The target is an AtuA-like ferredoxin-fold domain-containing protein from bacteria.

Target sequence: MKIALSEIAYARSGDKGSQANIGLIAYNEKGYALLEKKLTLPLLLSYFSPLNPNQIIRYDLPNLLAFNIILKGVLKGGASECLSLDSQGKSLGQALLNLELELTEDERKEASSYKETK

Starting binder sequence: PSEFEKILEEKFKIAEILAEIVGKALIMLEEGKEPEEIIEELKKMGYKEILEEHGDEVLKFLKQQ

Predicted starting complex, target first:
């Protein structure tokens, strides 16, 4: 079944020069493991392709059950050039949360069963 | 705010600072600096406290690039 990342994680985003970053924090360890396996760089590149990023970096933070998704080259000349996105980062976080993964019913239940993080 | 909300906020704060560090570190790596040199320069730039805790993880990441 297709589920949005908003069902299994929190996200917040910001920007630094031409770089945008999204912090993605799984609800639990099951969600983190699913994201670690399924939220691949090719998938992220395909999903964010309309922004024409020069590079996407996924920096994993397993002790926080989190990922940094770093998009390079998307804020050319700063926030004023990104008309379709909130340059303060919240719109990019919401965009990532709308990404859909194919999960089984059991995977969805496990990854969304509680919303506390360690 | 609840204890859960405080923990979540702290995690986002750490993640955001580490994203800044990684972004700057990759530029320095492209400039030809060594990973250990990059960590020491970032400490001087104001990231000393977070790199004392997370520097080994950042160093490992840079060596894999």
């Amino acid at each position: 079944m297709k589920i949005a990342l908003s069902e299994i994680a929190y996200a917040r985003s910001g920007d630094k020069g031409s770089q945008a970053n999204i912090g993605l924090i799984a609800y639990n360890e099951k969600g983190y493991a699913l994201l670690e396996k399924k939220l691949t760089l090719p998938l992220l590149l395909s999903y964010f392709s309309p922004l024409n990023p020069n590079q996407i970096i996924r920096y994993d933070l397993p002790n926080l059950l989190a990922f940094n998704i770093i998009l390079k080259g998307v804020l050319k000349g700063g926030a004023s050039e990104c008309l379709s996105l909130d340059s303060q980062g919240k719109s990019l976080g919401q965009a990532l949360l709308n990404l859909e993964l194919e999960l089984t019913e059991d995977e969805r239940k496990e990854a969304s069963s509680y919303k506390e993080t360690k | 705010p609840s204890e859960f909300e405080k923990i979540l906020e702290e995690k986002f704060k750490i993640a955001e600072i580490l994203a800044e560090i990684v972004g700057k570190a990759l530029i320095m790596l492209e400039e030809g600096k060594e990973p250990e040199e990059i960590i020491e320069e970032l400490k001087k730039m104001g990231y000393k406290e977070i790199l004392e805790e997370h520097g080994d993880e950042v160093l490992k990441f840079l060596k894999q690039q």

All structures and binding outcomes here are computed predictions, with no measured affinities behind them.

## Position 12

What does Phe12→Leu do in the binder's first helix?

Prediction: The modelled interface deteriorates sharply. Phe12 lies against target Tyr10, Ala11, Arg12, Gly23 and Ile25, a patch of β-sheet. Leucine loses Ala11 and Gly23, and the binder shifts, suggesting that the broad ring helps seat the helix. The starting sequence remains the working design.

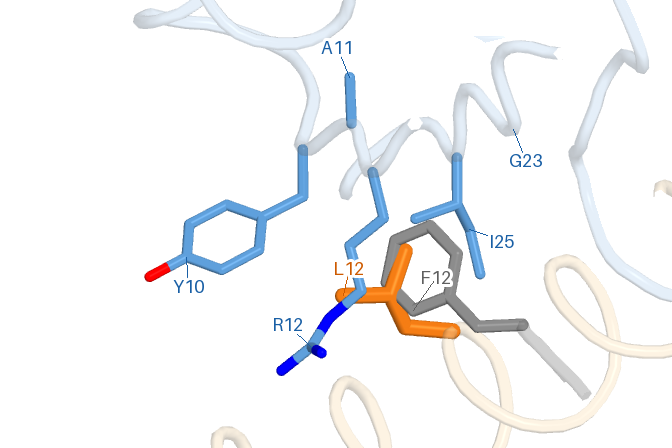
Phe12→Leu, with the old side chain gray, the new one orange, and target Tyr10, Ala11, Arg12, Gly23 and Ile25 blue. Dashes in these pictures mark polar contacts in a single prediction; some don't hold up in repeat predictions, and the text doesn't count them.

## Position 61

How does Phe61→Tyr fare in the binder's third helix?

Prediction: The modelled interaction gets weaker. Phenylalanine touches target Ile57 and Tyr59, whereas tyrosine keeps only Tyr59. Binder Lys11 also trades target Ile25 for Thr117. The added hydroxyl may be poorly suited to the nonpolar surface around Ile57, and Phe61 stays.

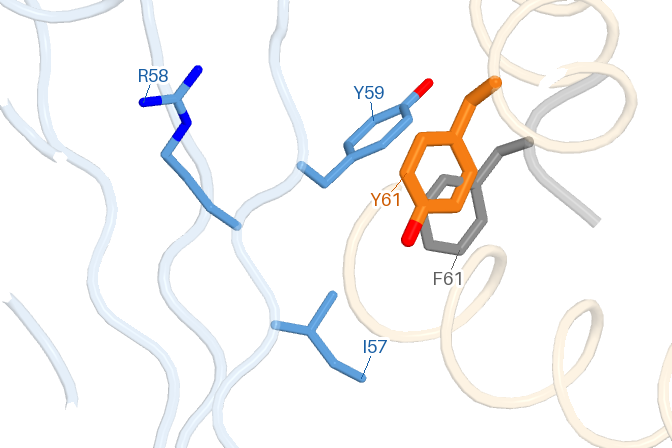
Phe61→Tyr beside target Ile57, Arg58 and Tyr59.

## Positions 12 and 15

What happens when the binder carries Phe12→Trp/Ala15→His?

Prediction: The modelled interaction gets much weaker. Tryptophan keeps the partners of Phe12. Where Ala15 offers only a backbone hydrogen bond to target Asn68, histidine touches target Gly23, Leu61 and Asn68 and hydrogen-bonds to the backbone of Phe67. However, binder Ala19 loses target Gln19, Asn21 and Asn68. The combined bulk may unseat the next helical turn, though neither mutation can be blamed alone. Both are dropped.

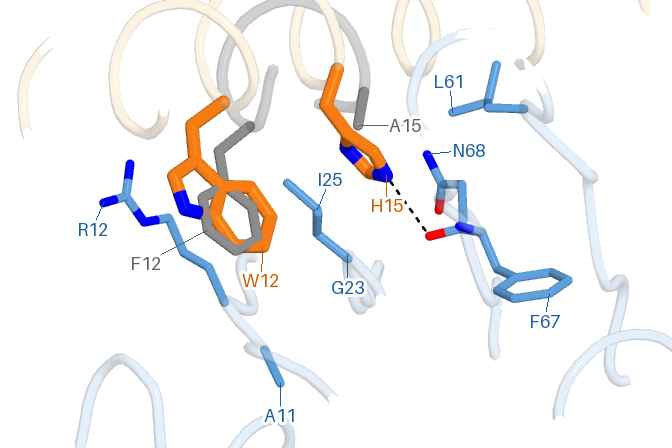
Phe12→Trp/Ala15→His near target Arg12, Gly23, Ile25, Leu61, Phe67 and Asn68.

## Positions 15 and 58

What is the effect of Ala15→Leu/Val58→Phe, in the binder's first and third helices?

Prediction: The modelled interface improves. Leu15 preserves the backbone hydrogen bond to target Asn68 and settles against Gly23, Ile25, Leu61, Ala66 and Asn68. Phe58 rests on target Tyr59, which valine only grazes. Binder Leu18 also reaches Tyr59, and binder His54 meets target Leu64. Fuller burial of nonpolar surface is a likely reason, although the share of each mutation is unknown. This mutant becomes the working design.

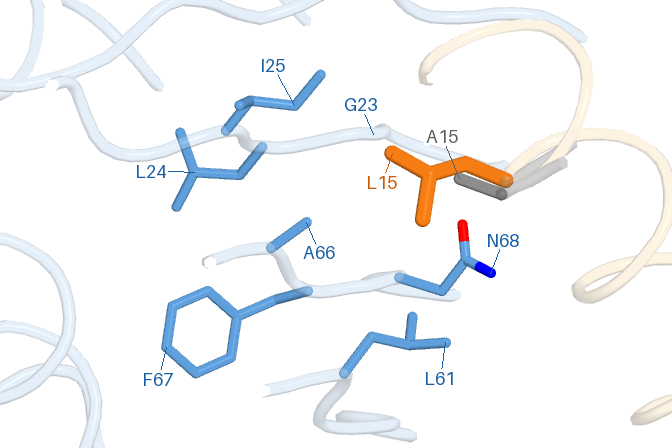
Ala15→Leu among target Gly23, Ile25, Leu61, Ala66 and Asn68.

## Positions 16 and 23

How does the binder respond to Glu16→Pro/Gly23→Ala?

Prediction: The modelled interface is essentially unchanged. Before and after, binder position 16 only brushes target Asn21, and position 23 only brushes target Gln19. Proline can strain a helix while alanine tends to steady one, but no net effect emerges at these marginal sites. Neither mutation is kept.

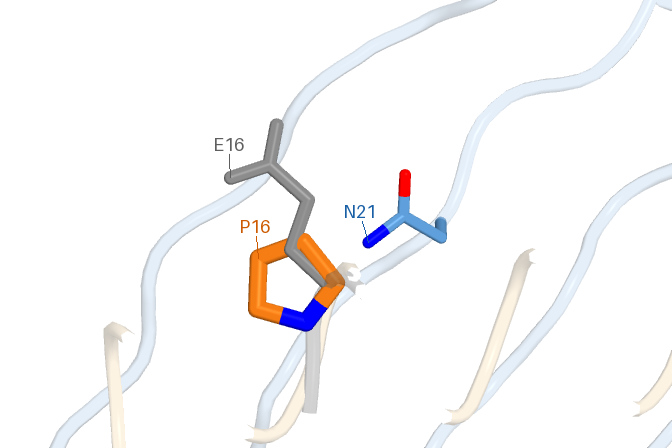
Glu16→Pro next to target Asn21.

## Positions 11 and 57

What if Lys11→Leu/Glu57→Ile replaces charged binder residues with nonpolar ones?

Prediction: The modelled interface deteriorates. Leu11 touches target Ile25 just as lysine does. Ile57 stays against target Pro62 and Asn63 and adds Tyr59, but cannot reproduce the glutamate's hydrogen bonds to the backbone and side chain of Asn63. That loss may contribute, as may binder Leu8 leaving target Ile25 and binder Leu18 leaving target Tyr59. The pair is set aside.

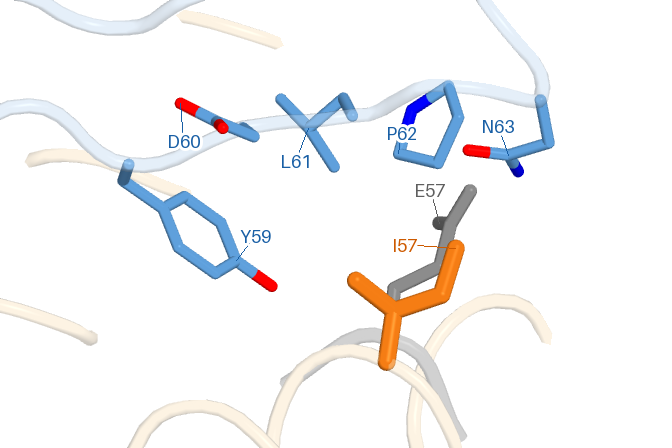
Glu57→Ile alongside target Tyr59, Pro62 and Asn63.

## Positions 12 and 18

What comes of introducing charges into the binder with Phe12→Arg/Leu18→Asp?

Prediction: The modelled interaction becomes far weaker. In the working design, Phe12 covers the sheet around target Gly23 and Ile25, while Leu18 leans on target Tyr59. The mutant cannot be placed reliably, so its contacts are unknown. The cost of stripping water from charged groups at largely nonpolar sites is a plausible cause. The mutant is discarded.

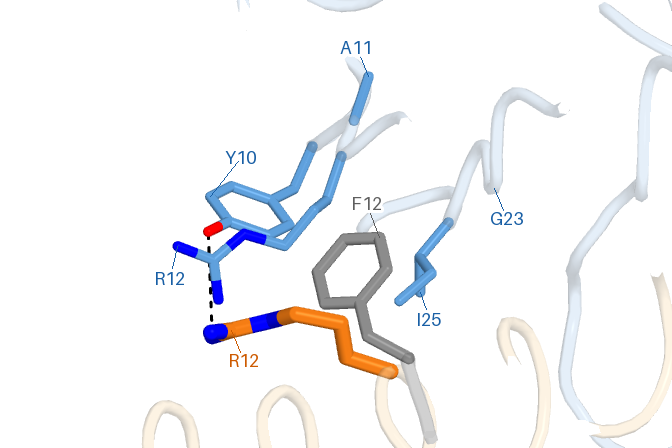
The site of Phe12→Arg, with target Tyr10, Arg12, Gly23 and Ile25.

## Positions 14 and 15

How do the neighbouring binder mutations Ile14→Asn/Leu15→Asp fare?

Prediction: The modelled interface deteriorates severely. No dependable binding arrangement emerges. Ile14 only skims target Leu64, whereas Leu15 sits among target Ile25, Leu61 and Ala66, surroundings that offer a carboxylate little compensation for lost water. Aspartate is therefore the likelier cause, though it is not tested alone. The working design stands.

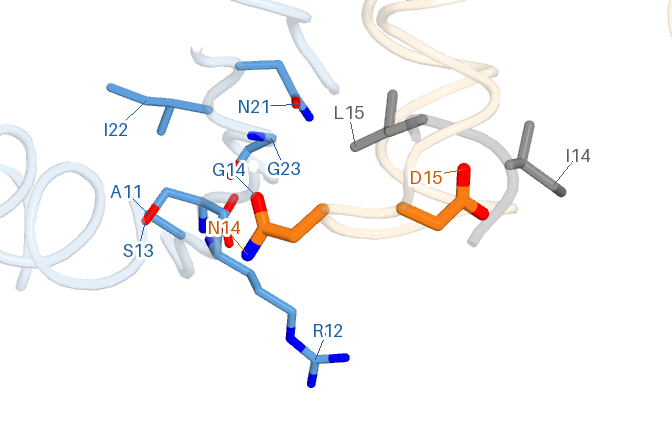
Ile14→Asn/Leu15→Asp laid onto the earlier design's pose, near target Ala11, Arg12, Asn21 and Gly23.

## Position 4

What does Phe4→Leu do near the binder's amino terminus?

Prediction: The modelled interaction gets stronger. Phenylalanine rests on target Tyr10, while leucine lies against Lys115 in the target's tail. Binder Ile7 also gains contact with target Thr117. The smaller side chain may let this end of the helix fit more closely against the tail. Leu4 joins the working design.

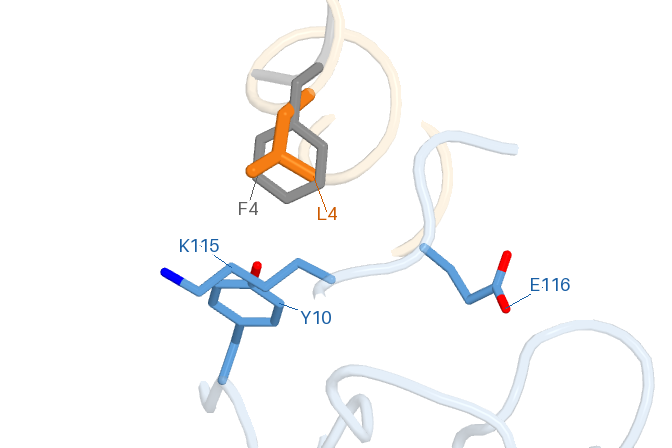
Phe4→Leu with target Tyr10, Lys115 and Glu116.

## Positions 9 and 20

What follows from the binder charge reversals Glu9→Arg/Glu20→Lys?

Prediction: Together they weaken the modelled interaction. Glu9 forms a salt bridge with target Arg12, and Glu20 with target Lys16, while neither replacement finds a lasting partner. Binder Ile7, Leu18 and Leu26 lose contacts too. Positive charges facing these basic target residues probably turn attraction into repulsion, and the glutamates are retained.

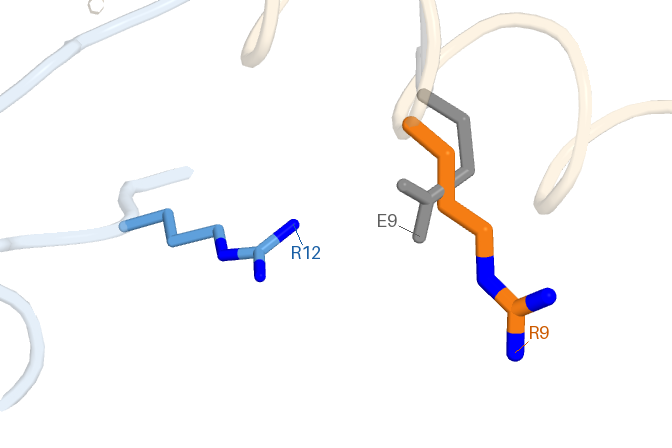
Glu9→Arg near target Arg12.

## Position 22

What happens when Val22→Tyr adds a ring to the binder's first helix?

Prediction: The modelled interface deteriorates. Valine touches target Tyr59 and Ile70. Tyrosine keeps Ile70 but exchanges Tyr59 for target Ile57, which binder Leu26 then loses. The ring seems to displace existing packing, and a new hydrogen bond from the binder's Phe58 backbone to target Tyr59 does not compensate. Tyrosine is not adopted.

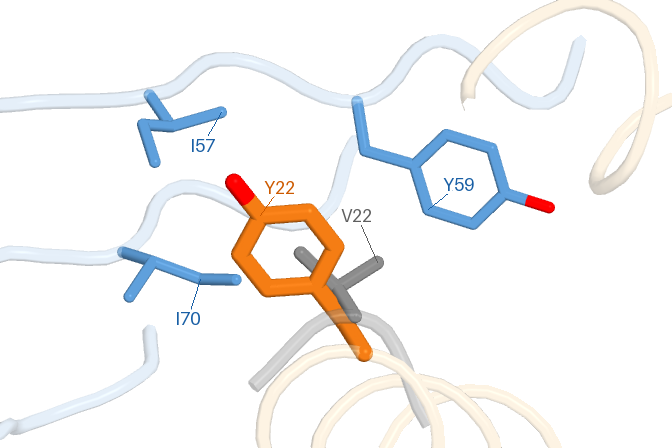
Val22→Tyr beside target Ile57, Tyr59 and Ile70.

## Positions 4 and 19

How does the binder do with Leu4→Asp/Ala19→Gly?

Prediction: The modelled interaction gets weaker. Asp4 gives up target Lys115 and scarcely reaches Tyr114, while Gly19 lacks alanine's methyl group and no longer rests on target Asn21. Binder Ile7, Leu15 and Leu18 also shed contacts, although binder Glu30 gains a salt bridge with target Lys72. Lost packing and a more flexible helix could each contribute. Both mutations are left behind.

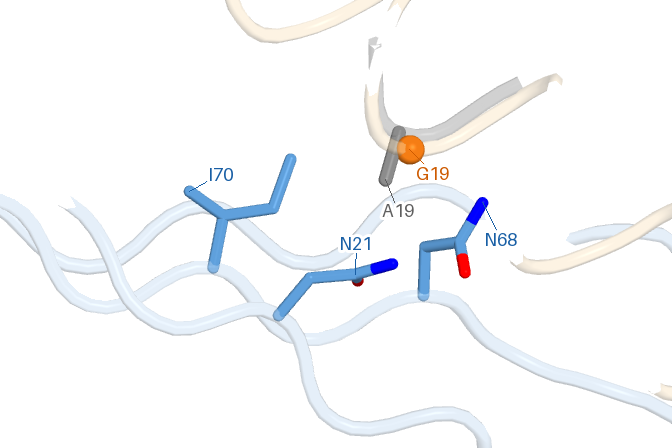
Ala19→Gly near target Asn21, Asn68 and Ile70.

## Positions 9 and 23

What results from Glu9→Leu/Gly23→Asn in the binder?

Prediction: The modelled interaction holds about steady. Leu9 forfeits the salt bridge to target Arg12, while Asn23 hydrogen-bonds to target Gln19, which glycine hardly reaches. The gain may offset the loss, or both may matter little. Either way, this salt bridge appears dispensable here. The working design stays as it is.

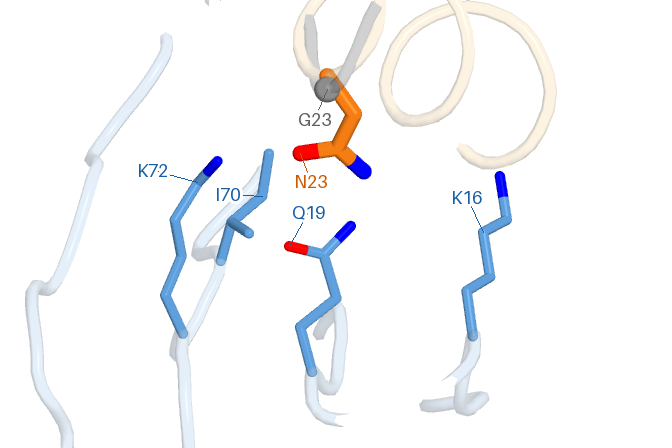
Gly23→Asn with target Lys16, Gln19, Ile70 and Lys72.

## Positions 15 and 57

What if the binder takes on Leu15→Tyr/Glu57→Lys?

Prediction: The modelled interface deteriorates greatly. The binder adopts a different pose, with Tyr15 against target Tyr10 and Ile25 and away from the leucine's partners Gly23, Ala66 and Asn68. Lys57 loses the glutamate's hold on target Pro62 and Asn63. Tyrosine may be too large for the leucine's site, but its effect cannot be separated from the charge reversal. Neither is carried forward.

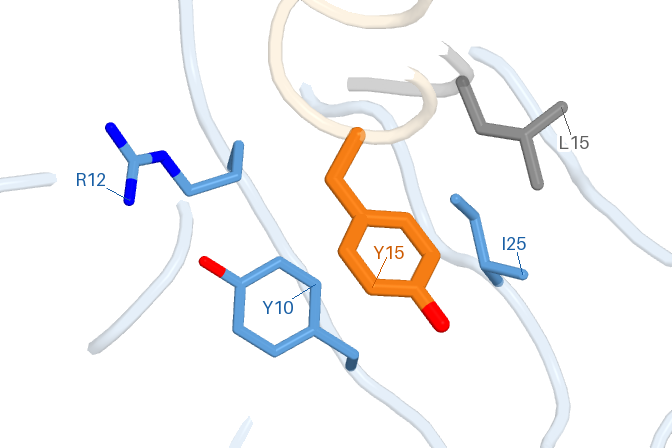
Leu15→Tyr near target Tyr10, Arg12 and Ile25, with the old binder laid onto the new pose.

## Positions 22 and 25

What does trimming the binder with Val22→Ala/Ala25→Gly do?

Prediction: The modelled interface improves. Ala22 keeps target Tyr59 but lets go of Ile70, and binder position 25 has no consistent partner either way. Binder Glu57 gains contact with target Leu61 and a hydrogen bond to the Asn63 backbone, while binder Leu18 and Leu26 lose target Tyr59 and Ile57, respectively. The helices may settle differently, but the contacts do not clearly explain the gain. Both mutations enter the working design.

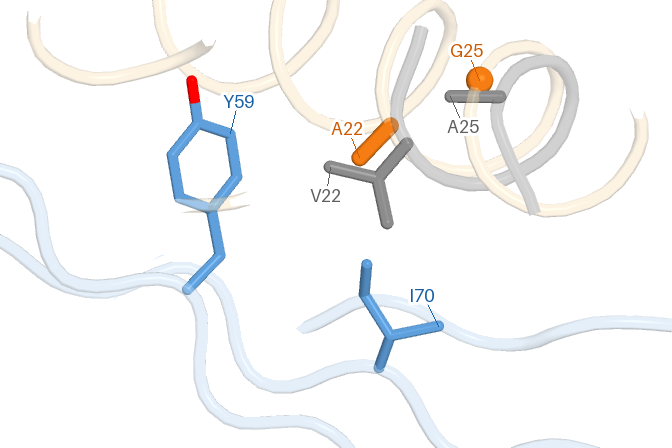
Val22→Ala/Ala25→Gly with target Tyr59 and Ile70.

## Position 15

How does Leu15→Phe fare on its own in the binder?

Prediction: It makes the modelled interaction much weaker. Phenylalanine keeps target Gly23 and Leu61 but loses Ile25, Ala66 and Asn68, including the backbone hydrogen bond. Binder Leu8 also parts from target Ile25. Since both side chains are nonpolar, shape is the likely issue, with a rigid ring fitting poorly where branched leucine nestles. Leu15 stays.

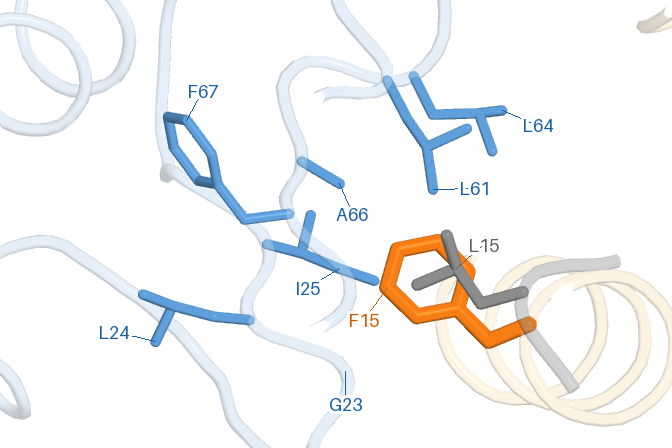
Leu15→Phe among target Gly23, Ile25, Leu61 and Ala66.

## Position 57

What is the effect of shortening a binder side chain with Glu57→Asp?

Prediction: The modelled interaction is about as strong as before. Aspartate keeps target Pro62 but loses Leu61 and Asn63, hydrogen bonds included. The contacts do not explain this tolerance, which cautions against blaming those bonds alone for the earlier results at this position. The working design keeps Glu57.

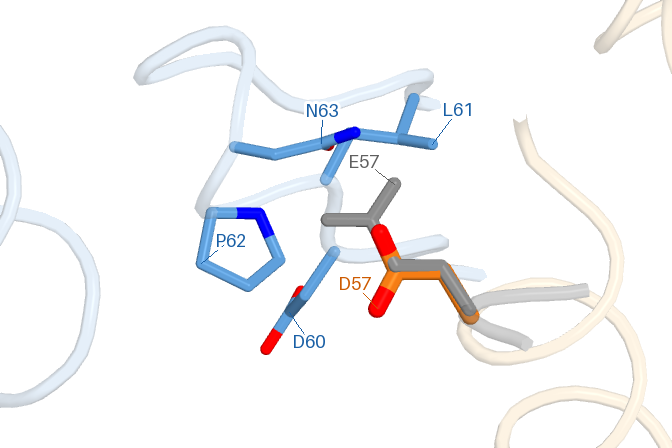
Glu57→Asp beside target Asp60, Leu61, Pro62 and Asn63.

## Positions 8 and 26

What happens when Leu8→Ile/Leu26→Ile changes side-chain branching in the binder?

Prediction: The modelled interface is neither clearly better nor worse. Ile8 touches target Tyr10 and Ile25 as leucine does, and Ile26 firms up a glancing contact with target Ile57. These sites appear to accept either shape. The mutations are not retained.

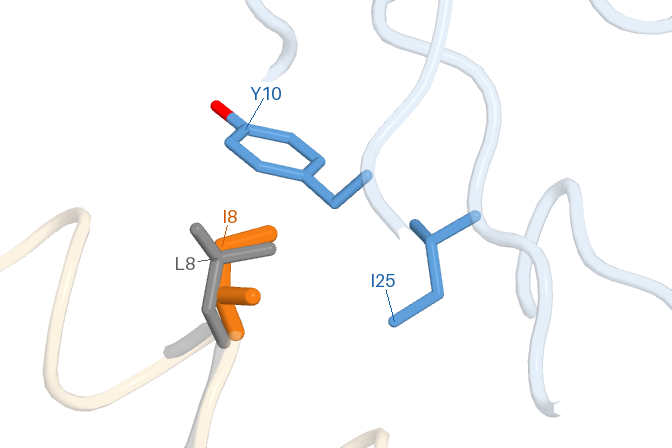
Leu8→Ile against target Tyr10 and Ile25.

## The resulting design

The best design overall carries Phe4→Leu/Ala15→Leu/Val22→Ala/Ala25→Gly/Val58→Phe. Its modelled interface is greatly improved over the start and is predicted with confidence.

Final binder sequence: PSELEKILEEKFKILEILAEIAGKGLIMLEEGKEPEEIIEELKKMGYKEILEEHGDEFLKFLKQQ

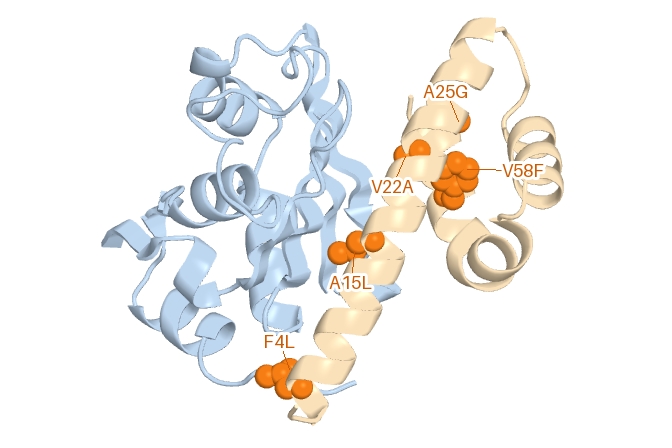
The final complex, with the target pale blue, the binder pale orange, and side chains that differ from the start as orange spheres.

## What does this target want from a binder?

The predictions favor a helix laying well-fitted nonpolar side chains across the target's sheet. At its centre, binder Phe12 covers target Tyr10, Ala11, Arg12, Gly23 and Ile25, while binder Leu15 fits among target Ile25, Leu61, Ala66 and Asn68. Every mutant that replaces Phe12 or Leu15 fares far worse.

Around this core, the favored binder has leucine at position 4 against the target's tail, leucine or isoleucine at 8, and small residues at 22 and 25, tested as a pair. Binder Phe58, introduced alongside Leu15, joins Phe61 on target Tyr59. Either acidic residue serves at binder position 57, beside target Pro62.

The predictions argue against rings at binder position 15 and tyrosine at 22 or 61. On the less direct evidence of paired mutations, they also disfavor charges at 12, 15 or 18, aspartate at 4 with glycine at 19, and positive residues facing target Arg12 and Lys16.